The target is glycerophosphoryl diester phosphodiesterase from Pseudomonadota.

Target sequence: MSNWPYPRIVAHRGGGKLAPENTLAAIDVGAKYGHKMIEFDAKLSKDGEIFLLHDDNLERTSNGWGVAGELNWQDLLRVDAGSWYSKAFKGEPLPLLSQVAERCREHGMMANIEIKPTTGTGPLTGKMVALAARQLWAGMTPPLLSSFEIDALEAAQLAAPELPRGLLLDEWRDDWRELTARLGCVSISSQS

Starting binder sequence: MANLRKDLTVPYDGQKLSDGKVVDVVTVTLIDEDKQEILFDQQVVVDKDGKPVDVSQAGDGGEDLSDAVVLTEDQLDDLLKKLFKLVK

Modelled complex:
């Protein structure tokens, strides 16, 4: 595809299973193993900071408790997102999207930014991530903005129409052509 | 079946064949994420109007389509449905 600059193989959540997911450490591991593109999940704190976390809740991948999007960034700063994976990563923080962008720039890595809203925050998350990505990735290959959440992709399209978008599907949709055309998506993807 | 990541690229632009016909091109990629291996990577030319498309006639400046498969929209949808089932 002449307009698709991205590689076929992308490091999922930073470093796959070799580092704690959605951390700067995982991005560094992905770079060490020669990955040219990294995928990660972007979410909002209560006060609007953009950071990486897959689940709404902190418990699976950190020492924190509760819905991360209901906490202000000052509280999220204290969270250890590495110890759940192993003691070697104790103290690994939840990264801000800005820190991720700088690390991608340092490694020369492309990004697939999955917009992963806390439940009920699709449009706001899509808007804020798109605006931030436009600024943070200026001068680099544009990041791919992906999501399962159609309303997040709609908001991202409105906020930064020049950034490419991908639709993530957990089930087949007969209307995928109409939907991707309306959202201006350049890809659909599925993962079990 | 192993955990598989499937990536489908929806074409941005048409690609002009040497006979002047504009076609859509979609790349369908299936990856085994555990092994970091490409299991399937097929370029598809989408025949929207049912008229014959000769991919050997790829025009100057376009992607090389010599390995592409020509499918109708319905045939592409059937392929994608089957690949989505393999992910489960």
């Amino acid at each position: 595809m002449s307009n698709w600059p991205y590689p076929r193989i992308v490091a999922h959540r930073g470093g796959g299973k070799l580092a704690p997911e959605n951390t700067l450490a995982a991005i560094d591991v992905g770079a060490k193993y020669g990955h040219k593109m990294i995928e990660f999940d972007a979410k909002l704190s209560k006060d609007g900071e953009i950071f990486l976390l897959h689940d709404d809740n902190l418990e699976r991948t950190s020492n924190g408790w509760g819905v991360a999007g209901e906490l202000n960034w000052q509280d999220l700063l204290r969270v250890d997102a590495g110890s759940w994976y192993s003691k070697a990563f104790k103290g690994e923080p939840l990264p801000l999207l800005s820190q991720v962008a700088e690390r991608c720039r340092e490694h020369g890595m492309m990004a697939n930014i999955e917009i992963k809203p806390t439940t009920g925050t699709g449009p706001l998350t899509g808007k804020m991530v798109a605006l931030a990505a436009r600024q943070l990735w200026a001068g680099m290959t544009p990041p791919l903005l992906s999501s399962f959440e159609i309303d997040a992709l709609e908001a991202a399209q409105l906020a930064a129409p020049e950034l490419p978008r991908g639709l993530l599907l957990d089930e087949w949709r007969d209307d995928w052509r109409e939907l991707t055309a309306r959202l201006g998506c350049v890809s659909i993807s599925s993962q079990s | 079946m192993a955990n598989l990541r499937k990536d489908l690229t929806v074409p941005y632009d048409g690609q002009k064949l040497s006979d002047g016909k504009v076609v859509d091109v979609v790349t369908v990629t299936l990856i085994d994420e555990d092994k970091q291996e490409i299991l399937f990577d097929q370029q598809v030319v989408v025949d929207k109007d049912g008229k014959p498309v000769d991919v050997s006639q790829a025009g100057d400046g376009g992607e090389d389509l010599s390995d592409a498969v020509v499918l109708t929209e319905d045939q592409l949808d059937d392929l994608l449905k089957k690949l989505f089932k393999l992910v489960k």

Nothing here was measured experimentally; the structures and binding effects are all computational predictions.

Round 1. Does Y12Q leave predicted binding better or worse than in the starting design?

Result: Better. In a binder loop, Tyr12 rests against target Val186. Gln12 keeps that contact and adds a hydrogen bond to the backbone of target Cys185, a plausible source of the gain. Elsewhere, binder Leu4 gains a backbone hydrogen bond with target Ser192, while binder Glu63 loses its bonds to target Met1 and Ser2. Y12Q is carried forward as the running best.

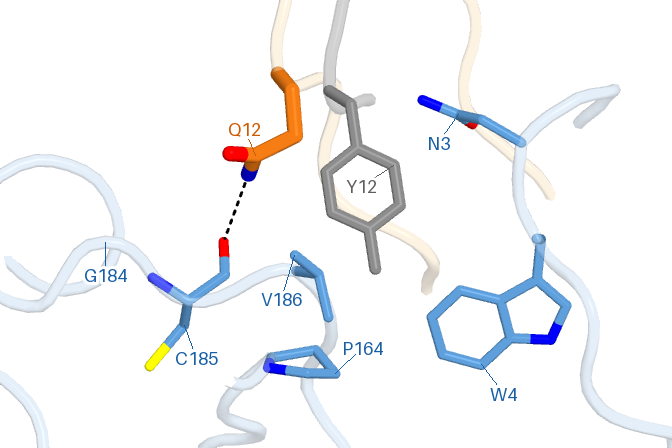
Y12Q beside target Cys185 and Val186, with the old side chain in gray, the new one in orange and target residues in blue. These views use one predicted model apiece and draw its polar contacts as dashes; some don't hold up in repeat predictions, and the text doesn't count them.

Round 2. Following V10I, how does predicted binding compare with the running best?

Result: Comparable. Like Val10, Ile10 in this binder loop touches target Thr180, Val186 and Ile188 and pairs its backbone with Val186, though it loses contact with Ser187. The site appears to accept a slightly larger branched side chain without rewarding it. Val10 stays.

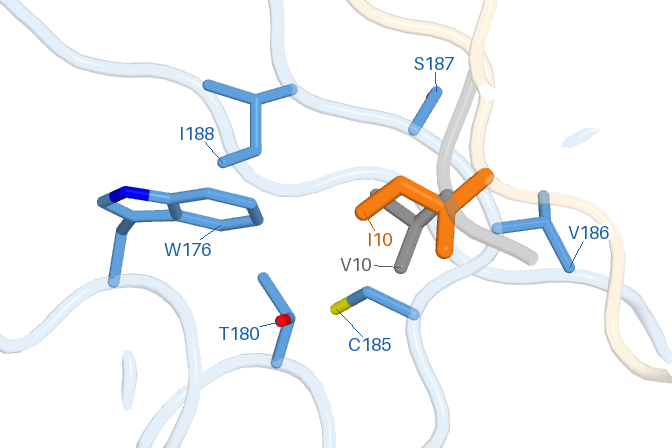
V10I with target Thr180, Val186, Ser187 and Ile188.

Round 3. Is D77W predicted to be affinity-enhancing, affinity-reducing or affinity-neutral?

Result: Strongly affinity-reducing in the model. Asp77, on the binder's helix, forms a salt bridge with target Arg177. Tryptophan gives this up to lie against target Trp172, Asp174 and Trp176. The added packing apparently cannot make up for the lost charge pair, and Asp77 is kept.

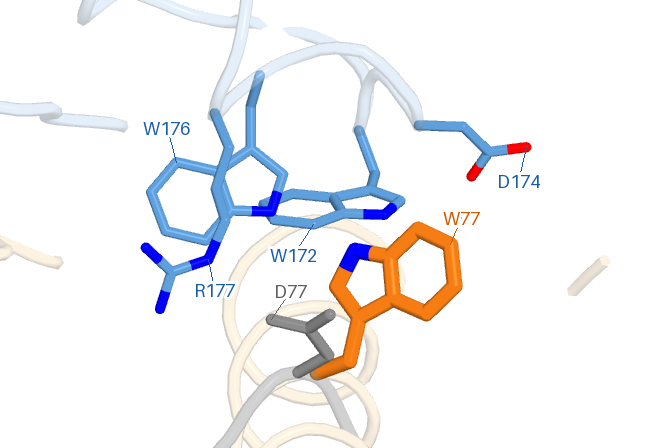
D77W with target Trp172, Asp174, Trp176 and Arg177.

Round 4. What is the computed verdict on V87Q?

Result: Neutral. At the end of the binder's helix, Val87 only grazes target Ser192, and glutamine does the same. So marginal a contact probably has little preference between nonpolar and polar groups. The running best is unchanged.

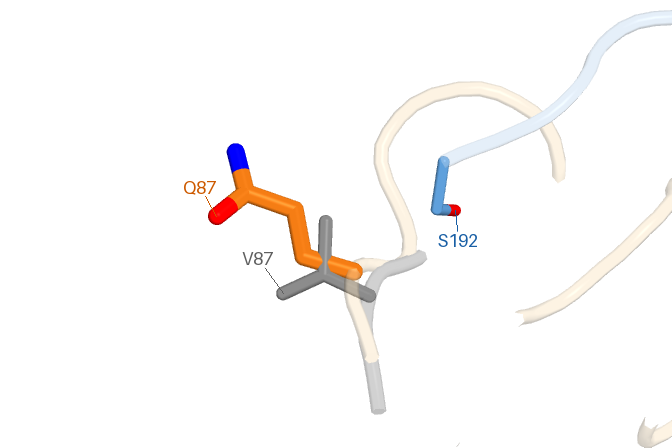
V87Q with target Ser192.

Round 5. Say L8K is built into the binder. Gain, loss or no real change in predicted binding?

Result: A large loss. Leu8, on the binder's first strand, sits against target Trp176 and Ile188 and pairs its backbone with Ile188. The lysine variant cannot be placed reliably on the target, so its contacts are unknown. Burying a charge among these nonpolar side chains is the likely cost. Leu8 stays.

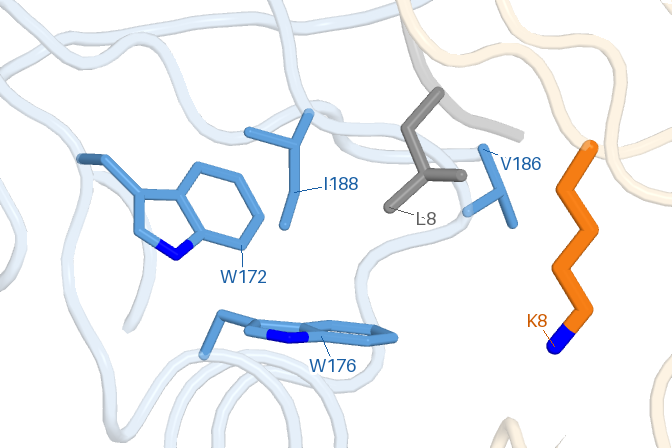
L8K laid onto the earlier design's pose, with target Trp176 and Ile188.

Round 6. Is predicted binding preserved, improved or reduced following F84Q?

Result: Greatly reduced. From the binder's helix, the Phe84 ring meets target Trp172, Ile188, Ser189 and Ser190. With glutamine, no dependable model of the complex emerges. A polar amide presumably cannot replace the ring's broad nonpolar face, and the change is dropped.

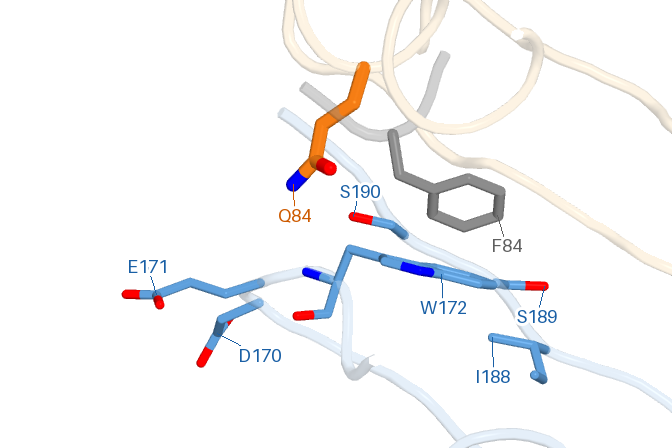
F84Q laid onto the earlier design's pose, with target Trp172, Ile188, Ser189 and Ser190.

Round 7. Does L8N leave predicted binding better or worse than the running best?

Result: Far worse. Where binder Leu8 nestles against target Trp176 and Ile188, asparagine leaves the whole binding arrangement uncertain. It is uncharged and roughly leucine's shape, which suggests that a strongly polar tip is enough to upset this site. Leu8 is retained.

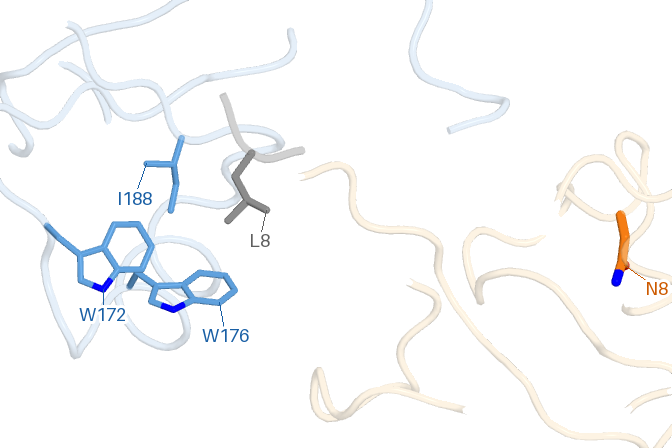
L8N laid onto the earlier design's pose, with target Trp172, Trp176 and Ile188.

Round 8. Following F84D, how does modelled binding compare with the running best?

Result: Much worse. Binder Asp84 hardly reaches target Trp172 and loses the ring's contacts with target Ile188, Ser189 and Ser190. A short carboxylate likely leaves the space unfilled and is costly to shield from water. Binder Lys6 now touches target Trp172, without rescuing the design. Phe84 stays.

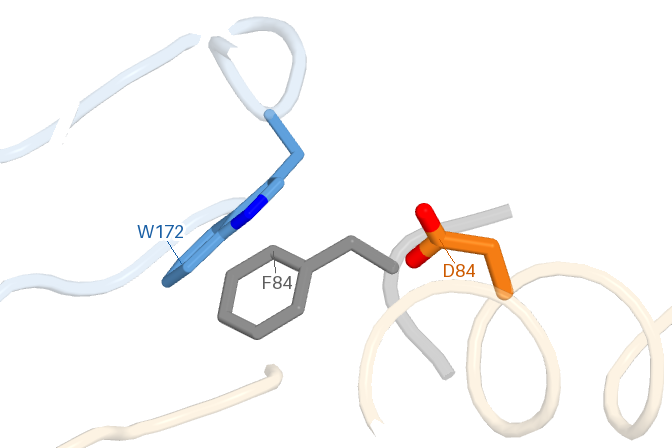
F84D with target Trp172, the old binder laid onto the new pose.

Round 9. How is K6L expected to classify: affinity-enhancing, affinity-reducing or affinity-neutral?

Result: Affinity-enhancing, by prediction. On the binder's first strand, Lys6 touches target Ser190, pairs with its backbone and hydrogen-bonds to target Ser192. Leu6 keeps the pairing and adds a bond from its own backbone to Ser190, while the bond to Ser192 goes. Binder Leu4 and Glu33 also lose hydrogen bonds, but binder Phe84 now reaches target Leu169, Asp170 and Glu171. Leucine may therefore help indirectly, by settling the strand and helix. K6L joins Y12Q in the running best.

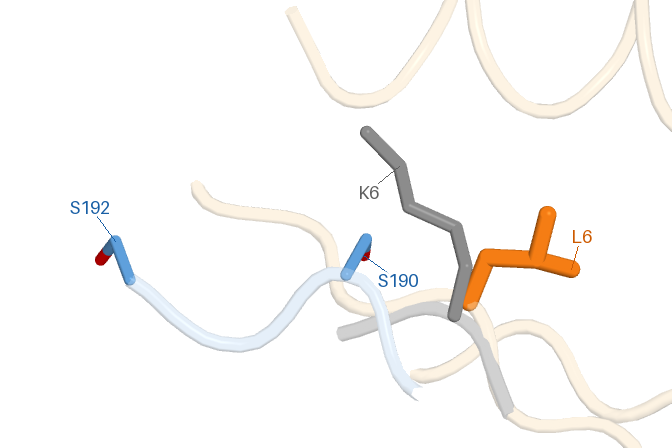
K6L with target Ser190 and Ser192.

Round 10. What is the predicted verdict on V26Y?

Result: Neutral. Val26, on the binder's fourth strand, has no lasting contact with the target, whereas the longer tyrosine reaches target Trp176. Binder Leu76 also meets that tryptophan, while binder Val10 loses target Thr180. An added aromatic contact need not bring a net benefit, and Val26 stays.

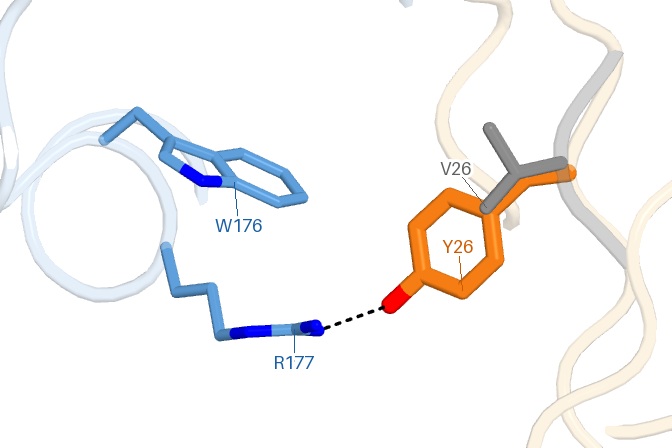
V26Y with target Trp176 and Arg177.

Round 11. Say the binder carries L80R. Gain, loss or no real change in computed binding?

Result: Loss. Leu80, on the binder's helix, leans on target Trp172 and Trp176. Arginine still touches both but brings its positive charge close to target Arg177, and binder Leu8 loses contact with Trp176. Repulsion and disturbed packing are the likely causes. The change is not kept.

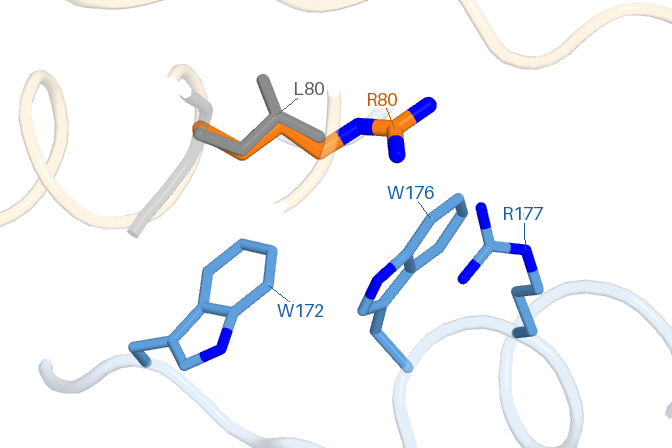
L80R with target Trp172, Trp176 and Arg177.

Round 12. Is modelled binding preserved, improved or reduced following T27D?

Result: Preserved. On the binder's fourth strand, Thr27 and Asp27 alike only brush target Arg8. The new negative charge forms no salt bridge with it, which may be why nothing is gained. Thr27 remains.

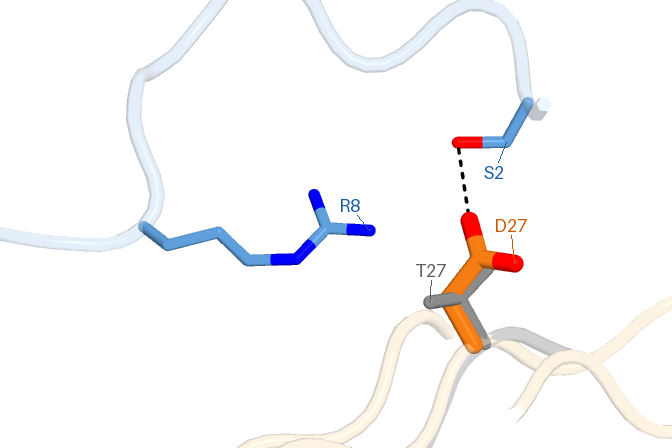
T27D with target Ser2 and Arg8.

Round 13. Does L6Q leave predicted binding better or worse than the running best?

Result: Worse. Binder Gln6 keeps the backbone pairing with target Ser190 but lacks the additional bond that the Leu6 backbone makes to it. New hydrogen bonds between binder Leu4 and target Ser192 do not compensate. With both lysine and glutamine trailing leucine, this position seems to prefer a nonpolar side chain. Leu6 stays.

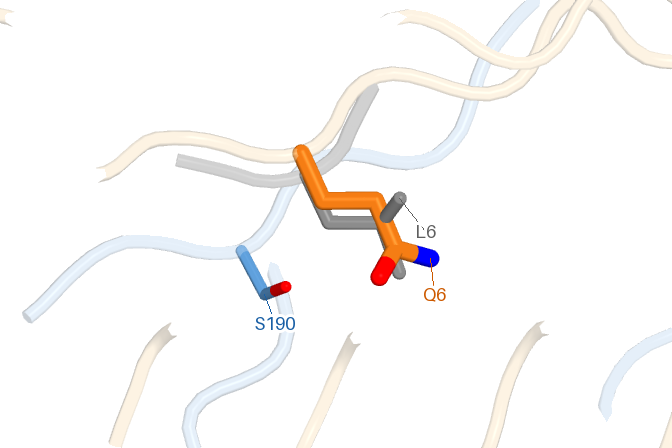
L6Q with target Ser190.

Round 14. Following D47P, how does computed binding compare with the running best?

Result: About equal. Neither aspartate nor proline makes a persistent target contact from this spot on the binder's fifth strand. Proline often disrupts strands, but it seems tolerated here. The running best keeps Asp47.

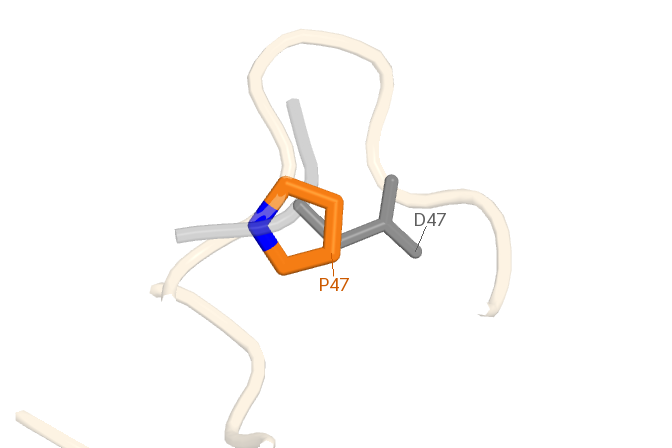
D47P, with no target residue near enough to be drawn.

Round 15. Is V10P modelled as affinity-enhancing, affinity-reducing or affinity-neutral?

Result: Sharply affinity-reducing, as predicted by the model. Binder Pro10 touches target Thr180, Val186, Ser187 and Ile188 just as valine does, but the backbone hydrogen bond with Val186 disappears. Proline has no amide hydrogen to donate, and the tolerated isoleucine keeps this bond, so its loss is the probable cause. Val10 is retained.

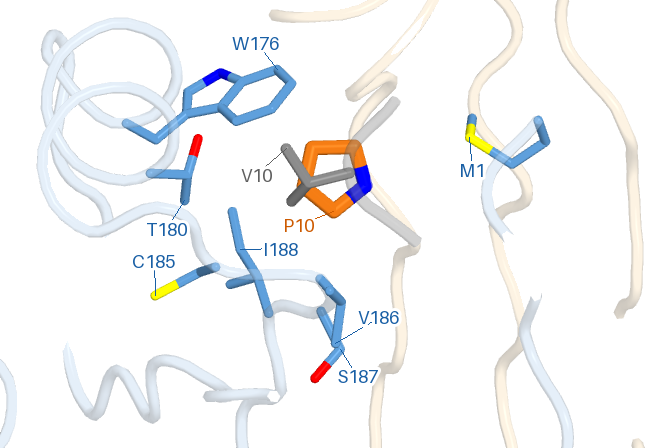
V10P with target Thr180, Val186, Ser187 and Ile188.

Round 16. What is the modelled verdict on L80M?

Result: Neutral. Binder Leu80 contacts target Trp172 and Trp176, while methionine holds only Trp172. Set beside arginine, which touches both yet fares worse, this suggests that staying nonpolar matters more than reaching both rings. Leu80 stays.

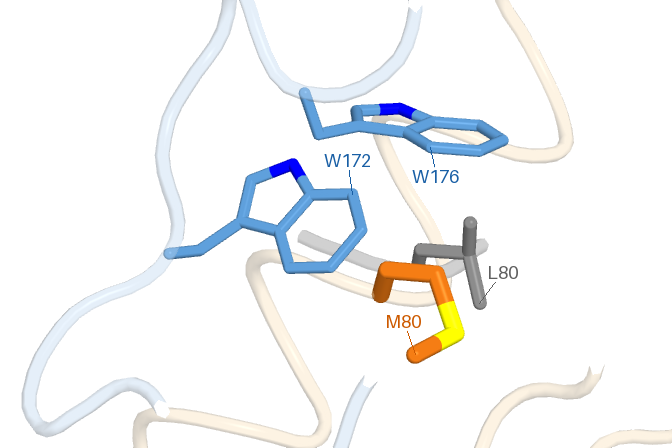
L80M with target Trp172 and Trp176.

Round 17. Say L8T is introduced. Gain, loss or no real change in expected binding?

Result: No real change. Binder Thr8 gives up leucine's contact with target Trp176 but still lies against target Ile188 and pairs with its backbone. Threonine is branched near the backbone, suits strands and offers a methyl group, which may explain why it is accepted where lysine and asparagine are not. The running best keeps Leu8.

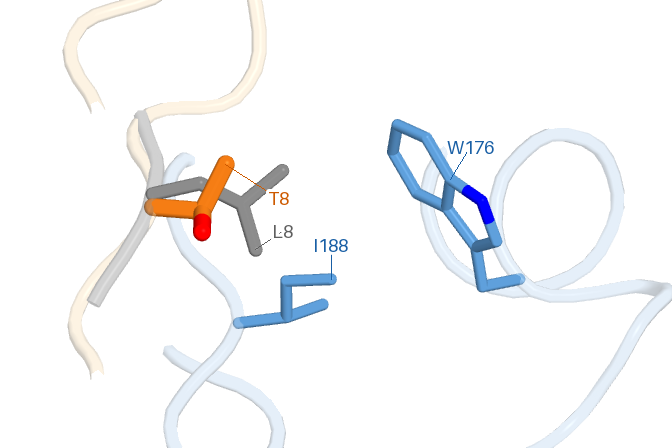
L8T with target Trp176 and Ile188.

Round 18. Is predicted binding preserved, improved or reduced following F84L?

Result: Reduced. Binder Phe84 spans target Leu169, Asp170, Glu171, Trp172 and Ser190, whereas leucine reaches only Glu171 and Trp172. The drop is milder than those seen with glutamine and aspartate, suggesting that nonpolar character helps but the ring's breadth also counts. Phe84 stays.

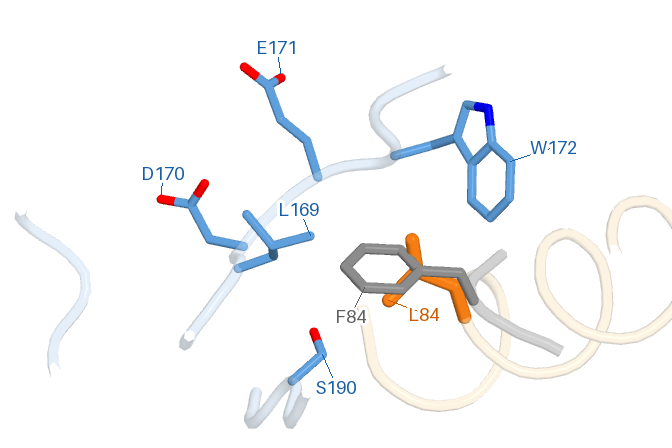
F84L with target Leu169, Asp170, Glu171, Trp172 and Ser190.

The best design overall is Y12Q/K6L, which has a confidently modelled interface and is predicted to bind far better than the start.

Its sequence: MANLRLDLTVPQDGQKLSDGKVVDVVTVTLIDEDKQEILFDQQVVVDKDGKPVDVSQAGDGGEDLSDAVVLTEDQLDDLLKKLFKLVK

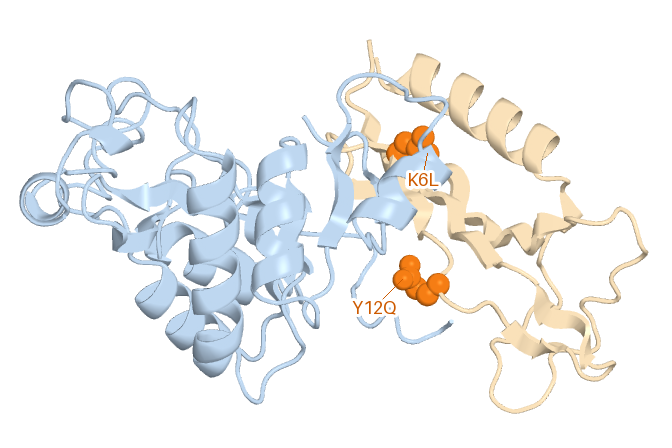
The whole final complex, with the target in pale blue, the binder in pale orange and the side chains changed by Y12Q/K6L as orange spheres.

Against this target, the predictions favor a binder strand and loop whose backbone, at positions 6, 8 and 10, pairs with target Ser190, Ile188 and Val186. Along that stretch of the binder, they prefer leucine at 6, leucine or threonine at 8, and valine or isoleucine at 10, with glutamine at 12 to reach the backbone of target Cys185. On the binder's helix, they favor a broad aromatic ring at 84 and leucine or methionine at 80, both against target Trp172, together with aspartate at 77 opposite target Arg177.

The binder changes they disfavor are proline at 10, lysine or asparagine at 8, lysine or glutamine at 6, smaller or polar side chains at 84, a positive charge at 80 and tryptophan in place of the acid at 77. Those tried at binder positions 26, 27, 47 and 87, at or beyond the edge of the interface, make little predicted difference.